Tuning a nanobody against a Paracoccaceae gluconokinase

The target is a gluconokinase from Paracoccaceae, an enzyme that phosphorylates gluconate. The site consists mainly of two helical stretches, one near each end of the chain, and neighbouring loops.

Target sequence: MQNVTNPSNLCVLVMGPSGVGKSTFAQALANALNANFIEGDDYHPPENRAAMSAGQPLTDEMRMPWLNTLANAVKTSGIGRDTVFTCSALKLRYRDLLRIGIGDLQLLCLSAPRDLIRARMNARQHFMPAELLDSQIEALEIPTSEENPIMLDMSQDLDANIRIAISELTRRQD

Starting nanobody, 113 residues: DVQLQASGGGSVQAGGSLRLSCVASQNIEDLLVLGWYRQVPGSQRERVALIVDEAILYAGSVEGRFTISRDNAKNSIYLQMNNLKPEDSAVYYCRAVLFPGYWGQGTQVTVSS

Computed backbone of the complex, before any changes:
């Protein structure tokens, strides 16, 4: 009996603290791949958005419904097409929850100097105040080699980071 | 704006081969991403193959059967399609990205069993 293996579409998680450039990079990568783009922050319930706007860090209990809703949207989007989505995904257990809900992920971890991130957040109307940056950096569990992340330095040009990302995705192809 | 002209589609029996061509109106060495996509009615355009510099990214369903290539002197990209299957039947579009992305007009590939 011949088993039909489903062709795998790419599912790319763009992670990092608020203000690091996740949305800008992820939109450009989605455009380069002609992939669906999902902004993870759009899936927060109103109470989470209110807490973040007031400078309050979210608890794990507040994150779970958000992460589950996001995972379901990403899985649905991935039927028949590549997907690039954003989520701060600061802790390993959040990334594991996303993997359980979605399946295999390609993980892109964005970094930049703190001062660069702070300047970007202050210059933009972001629903999350820059005051939460310190709490996000404190909470960040940087992916280890076990997660096989692609690490991107957001002080580099957008085009350069797109080239690095696609080159790494190609190298990892089975 | 980048203009892209796709050609080479047609009808073949399963197991057959086709070679698609796409000619760009400007120097393809200046473009960031070059590729081929395909679409069946009622679906979104799905990635078949991309080139970025020397890196080539294939969809899993075509890897080992399709080969994307480029000829900078002719401002062209190609898709060699071997061992075609009925599920490969689609309109094939070439695409080039220099932010934004640009599409060719498409060329129909029909594979009969």
């Amino acid at each position: 009996m011949q088993n039909v293996t489903n062709p795998s579409n790419l599912c790319v998680l763009v992670m990092g603290p608020s203000g690091v450039g996740k949305s800008t990079f992820a939109q450009a990568l989605a455009n380069a791949l002609n992939a669906n783009f999902i902004e993870g922050d759009d899936y927060h319930p109103p109470e989470n958005r209110a807490a973040m706007s007031a400078g309050q860090p979210l608890t794990d209990e507040m994150r779970m419904p958000w992460l589950n809703t996001l995972a379901n949207a990403v899985k649905t989007s991935g039927i028949g097409r590549d997907t690039v989505f954003t989520c701060s995904a600061l802790k390993l257990r959040y990334r594991d929850l996303l993997r359980i809900g979605i399946g295999d992920l390609q993980l892109l971890c964005l970094s930049a100097p703190r001062d660069l991130i702070r300047a970007r957040m202050n210059a933009r109307q972001h629903f999350m105040p820059a005051e939460l940056l310190d709490s996000q950096i404190e909470a960040l569990e940087i992916p280890t080699s076990e997660e096989n992340p692609i690490m991107l330095d957001m002080s580099q040009d957008l085009d350069a980071n797109i080239r690095i990302a696609i080159s790494e995705l190609t190298r990892r192809q089975d | 704006d980048v203009q892209l002209q796709a050609s080479g589609g047609g009808s073949v029996q399963a197991g057959g081969s086709l070679r698609l061509s796409c000619v760009a109106s400007q120097n393809i060495e200046d473009l960031l991403v070059l590729g081929w996509y395909r679409q069946v009615p009622g679906s979104q355009r799905e990635r078949v193959a991309l080139i970025v510099d020397e890196a080539i990214l294939y969809a899993g369903s075509v890897e080992g059967r399709f080969t994307i290539s480029r000829d900078n002197a002719k401002n062209s990209i190609y898709l060699q399609m071997n061992n075609l299957k009925p599920e490969d039947s689609a309109v094939y579009y070439c695409r080039a990205v220099l932010f934004p992305g640009y599409w060719g007009q498409g060329t129909q590939v029909t594979v009969s069993s």

All structures and binding outcomes here are computational estimates, and none has been measured. Numbering is sequential along each chain, not an antibody scheme.

At the start, the binder's Leu32, Val52, Asp53 and Ala55 lie along the target's C-terminal helix. Its Val33, Tyr37, Leu50 and Arg95 meet target Asn31 through Asn34, while its Gln44 and Arg47 reach target Arg81 and Asp82. Each variant is built from and compared with the reference, meaning the best design so far.

So here's the deal with the V33T, V52A variant: it is predicted to bind far worse than the start. In the reference, CDR1 Val33 rests on target Ala32, and CDR2 Val52 on target Arg163 and Ile166. Making one polar and shortening the other may cost hydrophobic contact in this background, but there is no reliable pose to check.

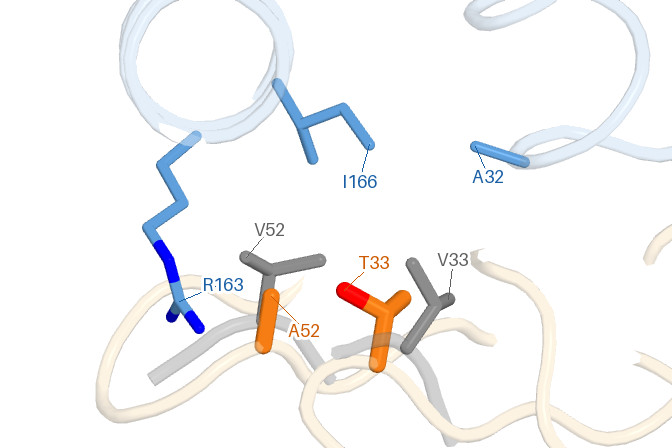
V52A and V33T laid onto the reference pose near target Ala32, Arg163 and Ile166, with old side chains gray, new ones orange and target residues blue. Dashes in these pictures mark polar contacts in a single prediction; the text follows the consensus of the predictions, so the two can differ.

Against the target, the V33T, V52A, A55S form is predicted to perform far worse than the reference. The extra mutation adds a hydroxyl where CDR2 Ala55 meets target Ser167 and Thr170. That does not rescue the pair, and the binder's placement stays uncertain.

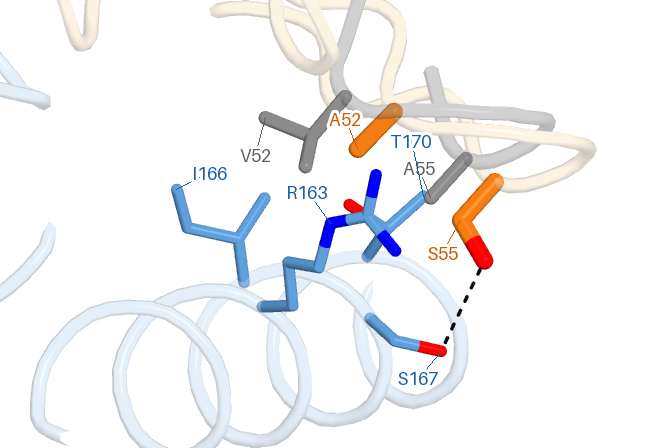
A55S and V52A with target Arg163, Ile166, Ser167 and Thr170.

A55S, L98D and P100N together seem to enhance predicted affinity, and this becomes the reference. Binder Ser55 keeps alanine's contacts with target Ser167 and Thr170. In CDR3, position 98 has no steady contact before or after, position 100 only grazes target Asn31, and the unchanged Phe99 loses its packing against target Ala28 and Asn31. The contacts don't explain the gain, though a more polar loop may suit these positions.

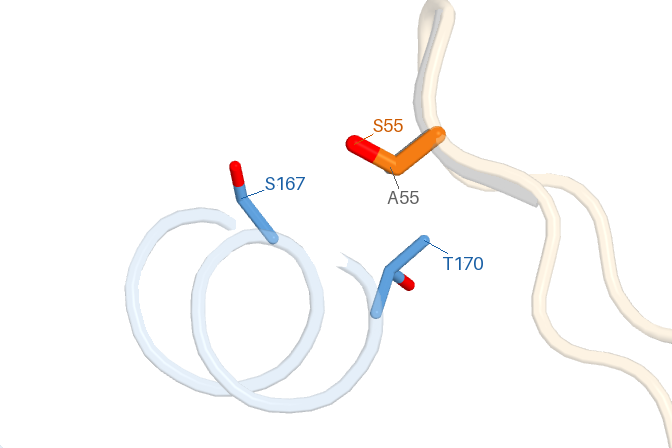
A55S beside target Ser167 and Thr170.

With D53F and F99M in place, the binder is expected to bind far worse. CDR2 Asp53 forms a salt bridge with target Arg163, which phenylalanine cannot do, whereas binder Phe99 only brushes target Asn31. The lost charge pair is my main suspect, but no dependable complex emerges to confirm it.

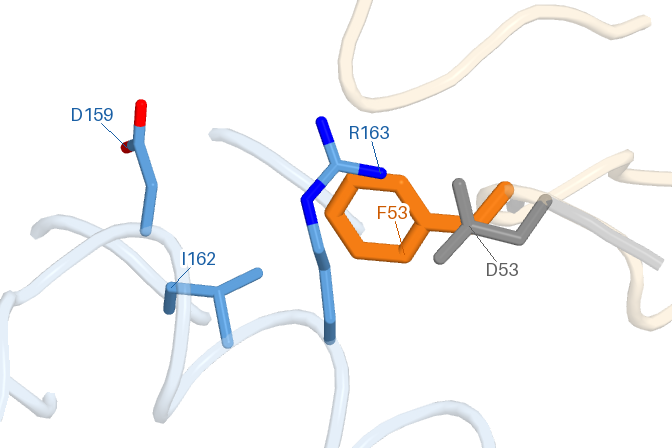
D53F laid onto the reference pose near target Asp159, Ile162 and Arg163.

The S55N, R95Q, G101Q variant is predicted to bind far less avidly than the reference. CDR3 Arg95 hydrogen-bonds to target Asn31, including its backbone, and lies against target Asn34. Glutamine is shorter and neutral, so it may not reach. The binder also gains bulk at 55, against the helix, and loses a flexible glycine at 101, near target Asn31. With the pose unresolved, any of the three could be responsible.

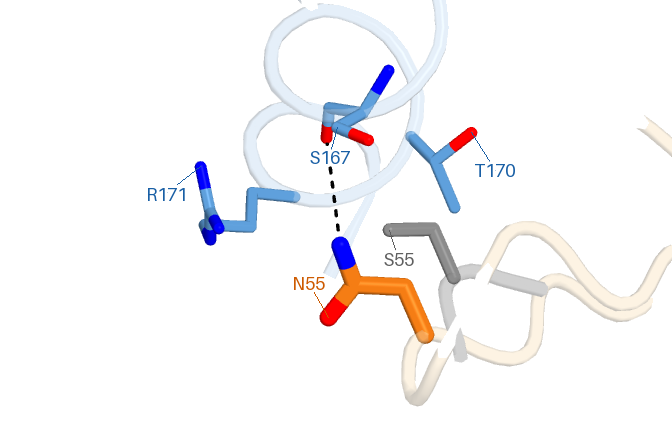
S55N with target Ser167, Thr170 and Arg171.

Here's the deal with L32W plus L50V: computed binding is far worse. Binder Leu32 leans on target Arg163, and binder Leu50 on target Leu33. Tryptophan may crowd the first contact while valine falls short of the second, though the variant gives no trustworthy structure.

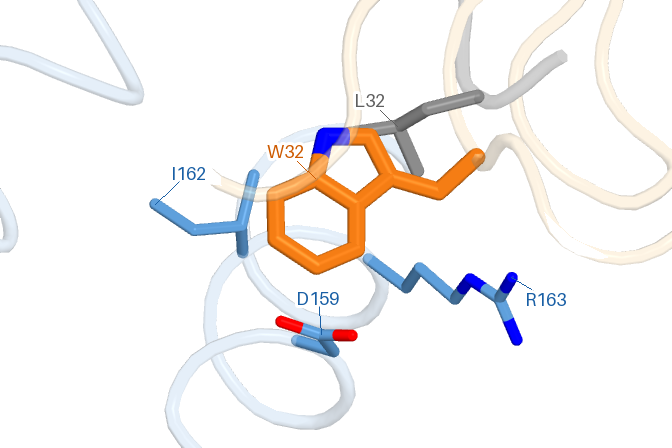
L32W with target Asp159, Ile162 and Arg163.

The V52Y, L57F, N100D form performs far worse than the reference in the prediction. Two aromatic rings enter CDR2, where Val52 touches target Arg163 and Ile166 and Leu57 touches target Gln173. Binder position 100 is only at the fringe. No clear pose results, and I suspect the rings fit poorly along the helix.

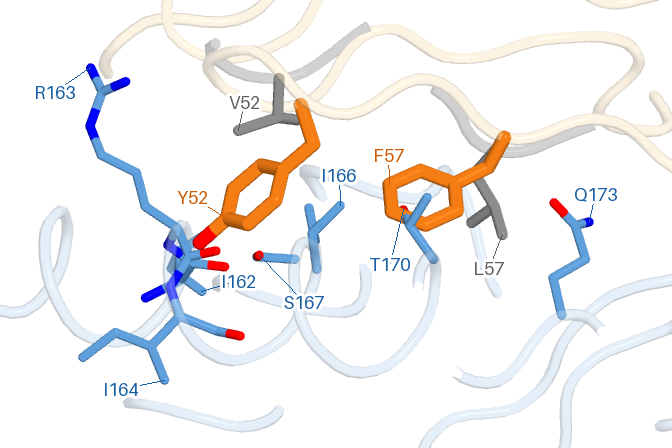
V52Y and L57F laid onto the reference pose near target Arg163, Ile166, Thr170 and Gln173.

D53S with L57G seems to diminish predicted affinity sharply. Serine lacks the charge that pairs with target Arg163, and glycine has no side chain to lay against target Gln173. Either loss could explain why the binder can't be placed with confidence.

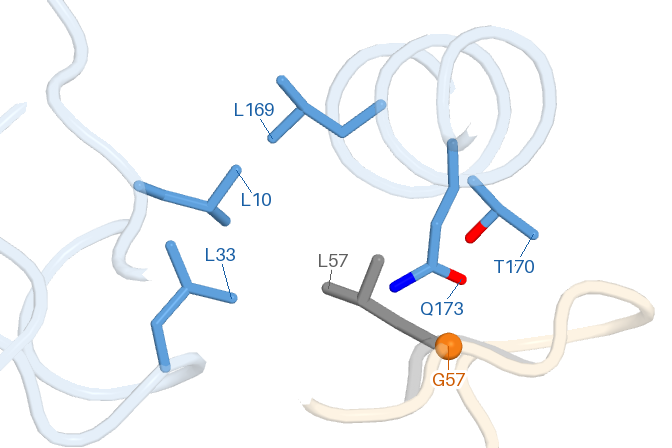
L57G laid onto the reference pose near target Leu10, Leu33, Leu169, Thr170 and Gln173.

With V33T, V52F and D53E in place, modelled binding is far worse, although this time there is a pose to read. Binder Thr33 hydrogen-bonds to the backbone of target Ala32. Binder Phe52 keeps valine's partners and adds target Ser167, and binder Glu53 retains the salt bridge to target Arg163 but not the packing. The bulky ring or the longer acid may fit awkwardly. Extra contacts alone don't make a better design.

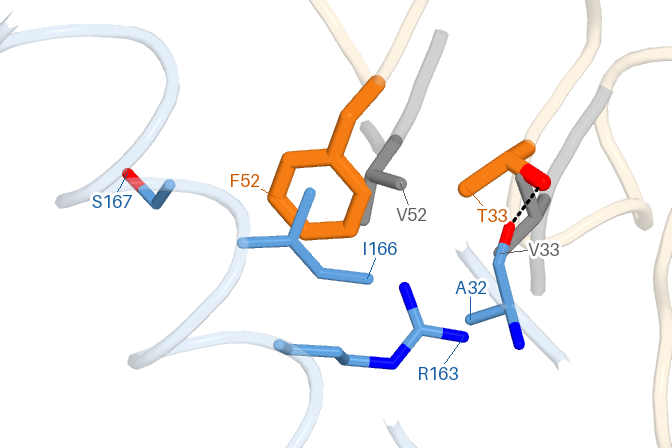
V52F and V33T with target Ala32, Arg163, Ile166 and Ser167.

The V33L, A59L variant is expected to bind far less avidly. Binder Val33 already touches target Ala32, so leucine may be too long there. Binder Ala59, which just skims target Ser8 and Gln173, grows too. Without a settled pose, crowding remains a guess.

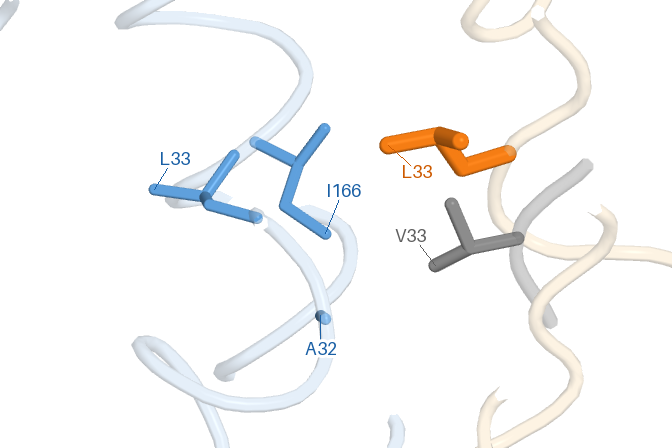
V33L with target Ala32, Leu33 and Ile166.

So here's the deal with V33T and V52A on the current reference: predicted binding is better, and both are carried forward. Binder Thr33, about the size of valine, keeps the contact with target Ala32 and adds a hydrogen bond to its backbone. Binder Ala52 lets go of target Arg163 but stays on Ile166.

This same pair fares far worse on the starting design, even alongside A55S. Only L98D and P100N separate that triple mutant from this variant, so the outcome appears to depend on CDR3, perhaps through the loop's conformation.

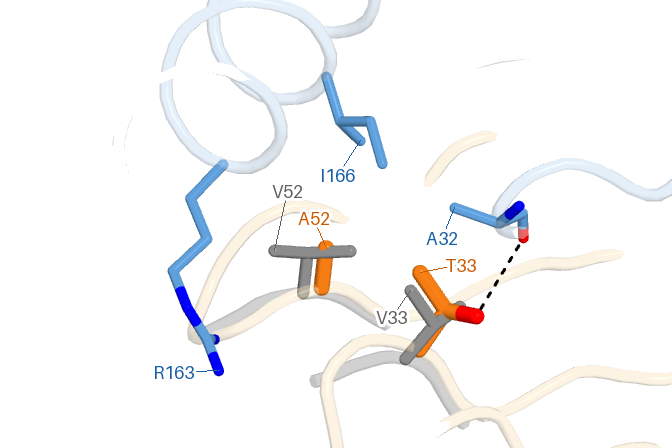
V33T and V52A with target Ala32, Arg163 and Ile166.

Against the target, the L31F, F99D form is predicted to perform better, and it becomes the reference. Binder position 31 goes from grazing target Arg163 to no steady contact. Binder Phe99 by now makes a backbone hydrogen bond to target Asn31, which Asp99 merely brushes, while binder Val97 gains packing there. Neither new side chain grips the target, so the benefit is probably indirect.

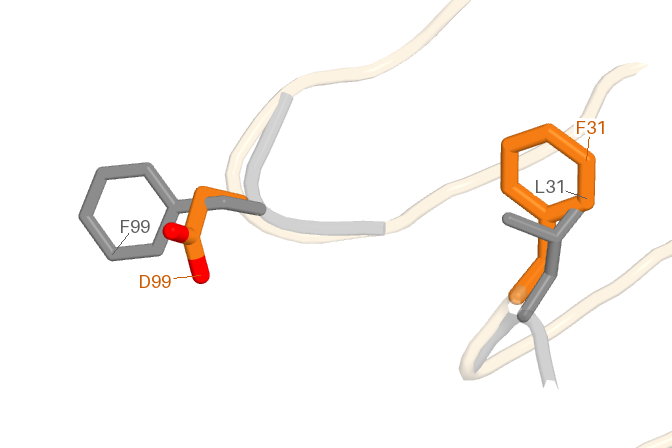
F99D and L31F, with no target residue close enough to draw.

D53G with L57Y seems to cut predicted affinity steeply, leaving no convincing pose. Glycine removes the salt bridge to target Arg163, and tyrosine puts a ring where leucine meets target Gln173. Both echo earlier losses, but neither is tested alone.

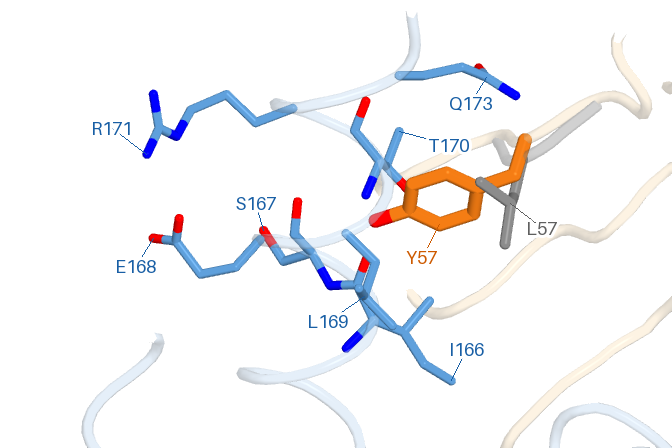
L57Y laid onto the reference pose near target Ile166, Leu169, Thr170 and Gln173.

With S55A and D98T in place, the binder is expected to bind about the same, so the reference stays. Binder position 55 shifts from target Thr170 to Ile166 and Ser167. Binder position 98 still only skims target Asn31, and binder Val97 loses its packing on that residue. These small changes may cancel or simply matter little.

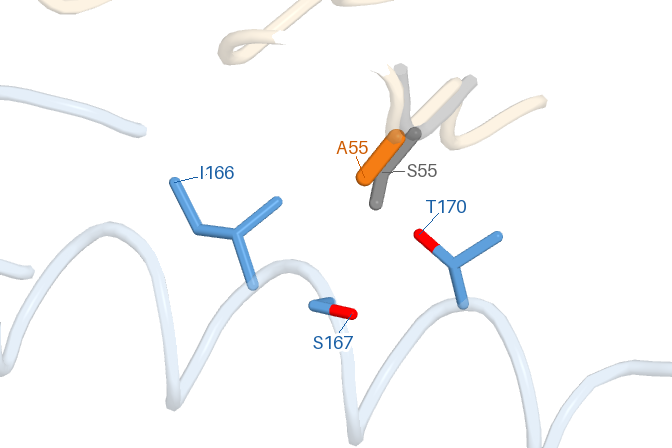
S55A with target Ile166, Ser167 and Thr170.

The L32M, L50W variant is predicted to bind far less avidly than the reference. Binder Leu32 now sits against target Asp159, Ile162 and Arg163, and binder Leu50 spans target Leu33 and Ile166, bridging the two helices. Tryptophan may overfill that spot, and flexible methionine may pack less snugly, but the variant's placement is too uncertain to tell.

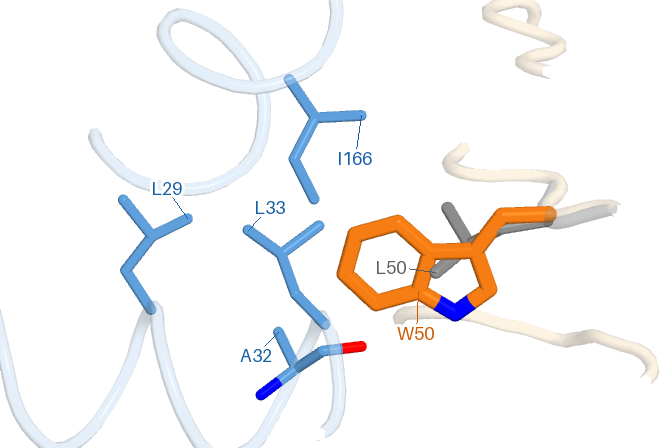
L50W laid onto the reference pose near target Leu29, Ala32, Leu33 and Ile166.

The best design overall carries L31F, V33T, V52A, A55S, L98D, F99D and P100N. It has a confidently modelled interface and is predicted to bind far better than the start.

Final sequence: DVQLQASGGGSVQAGGSLRLSCVASQNIEDFLTLGWYRQVPGSQRERVALIADESILYAGSVEGRFTISRDNAKNSIYLQMNNLKPEDSAVYYCRAVDDNGYWGQGTQVTVSS

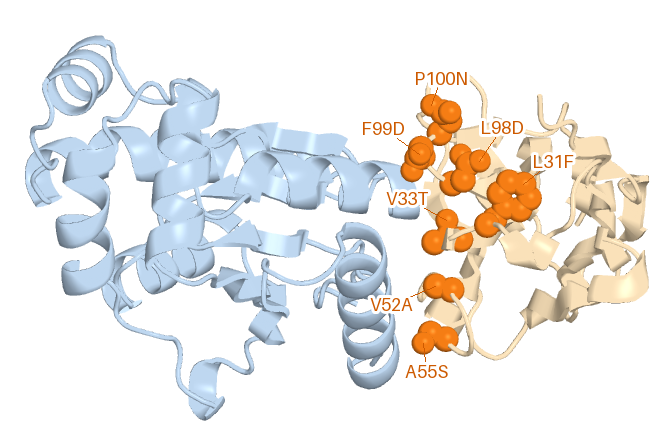
The final complex, with the target pale blue, the binder pale orange and side chains that differ from the start as orange spheres.

What the predictions favor along the target's helices is modest size and a close fit: leucines at binder positions 32, 50 and 57, a small serine or alanine at 55, and Asp53 paired with target Arg163. Binder Thr33 and Ala52 are favored together, but only with the more polar CDR3, whose positions 98 to 100 end up making little contact.

The binder's Arg95 and Tyr37 supply hydrogen bonds to target Asn31 and Leu33, with its Val97 and Trp103 packing nearby. Its Gln44, Arg47 and Tyr58 hold target Arg81, Asp82 and Gln173, though these are never varied.

The predictions disfavor variants that put aromatics at binder positions 32, 50, 52 or 57, lengthen 33, or remove the charge at 53 or 95. All of those mutations come in combinations, so treat them as patterns rather than verdicts on single residues.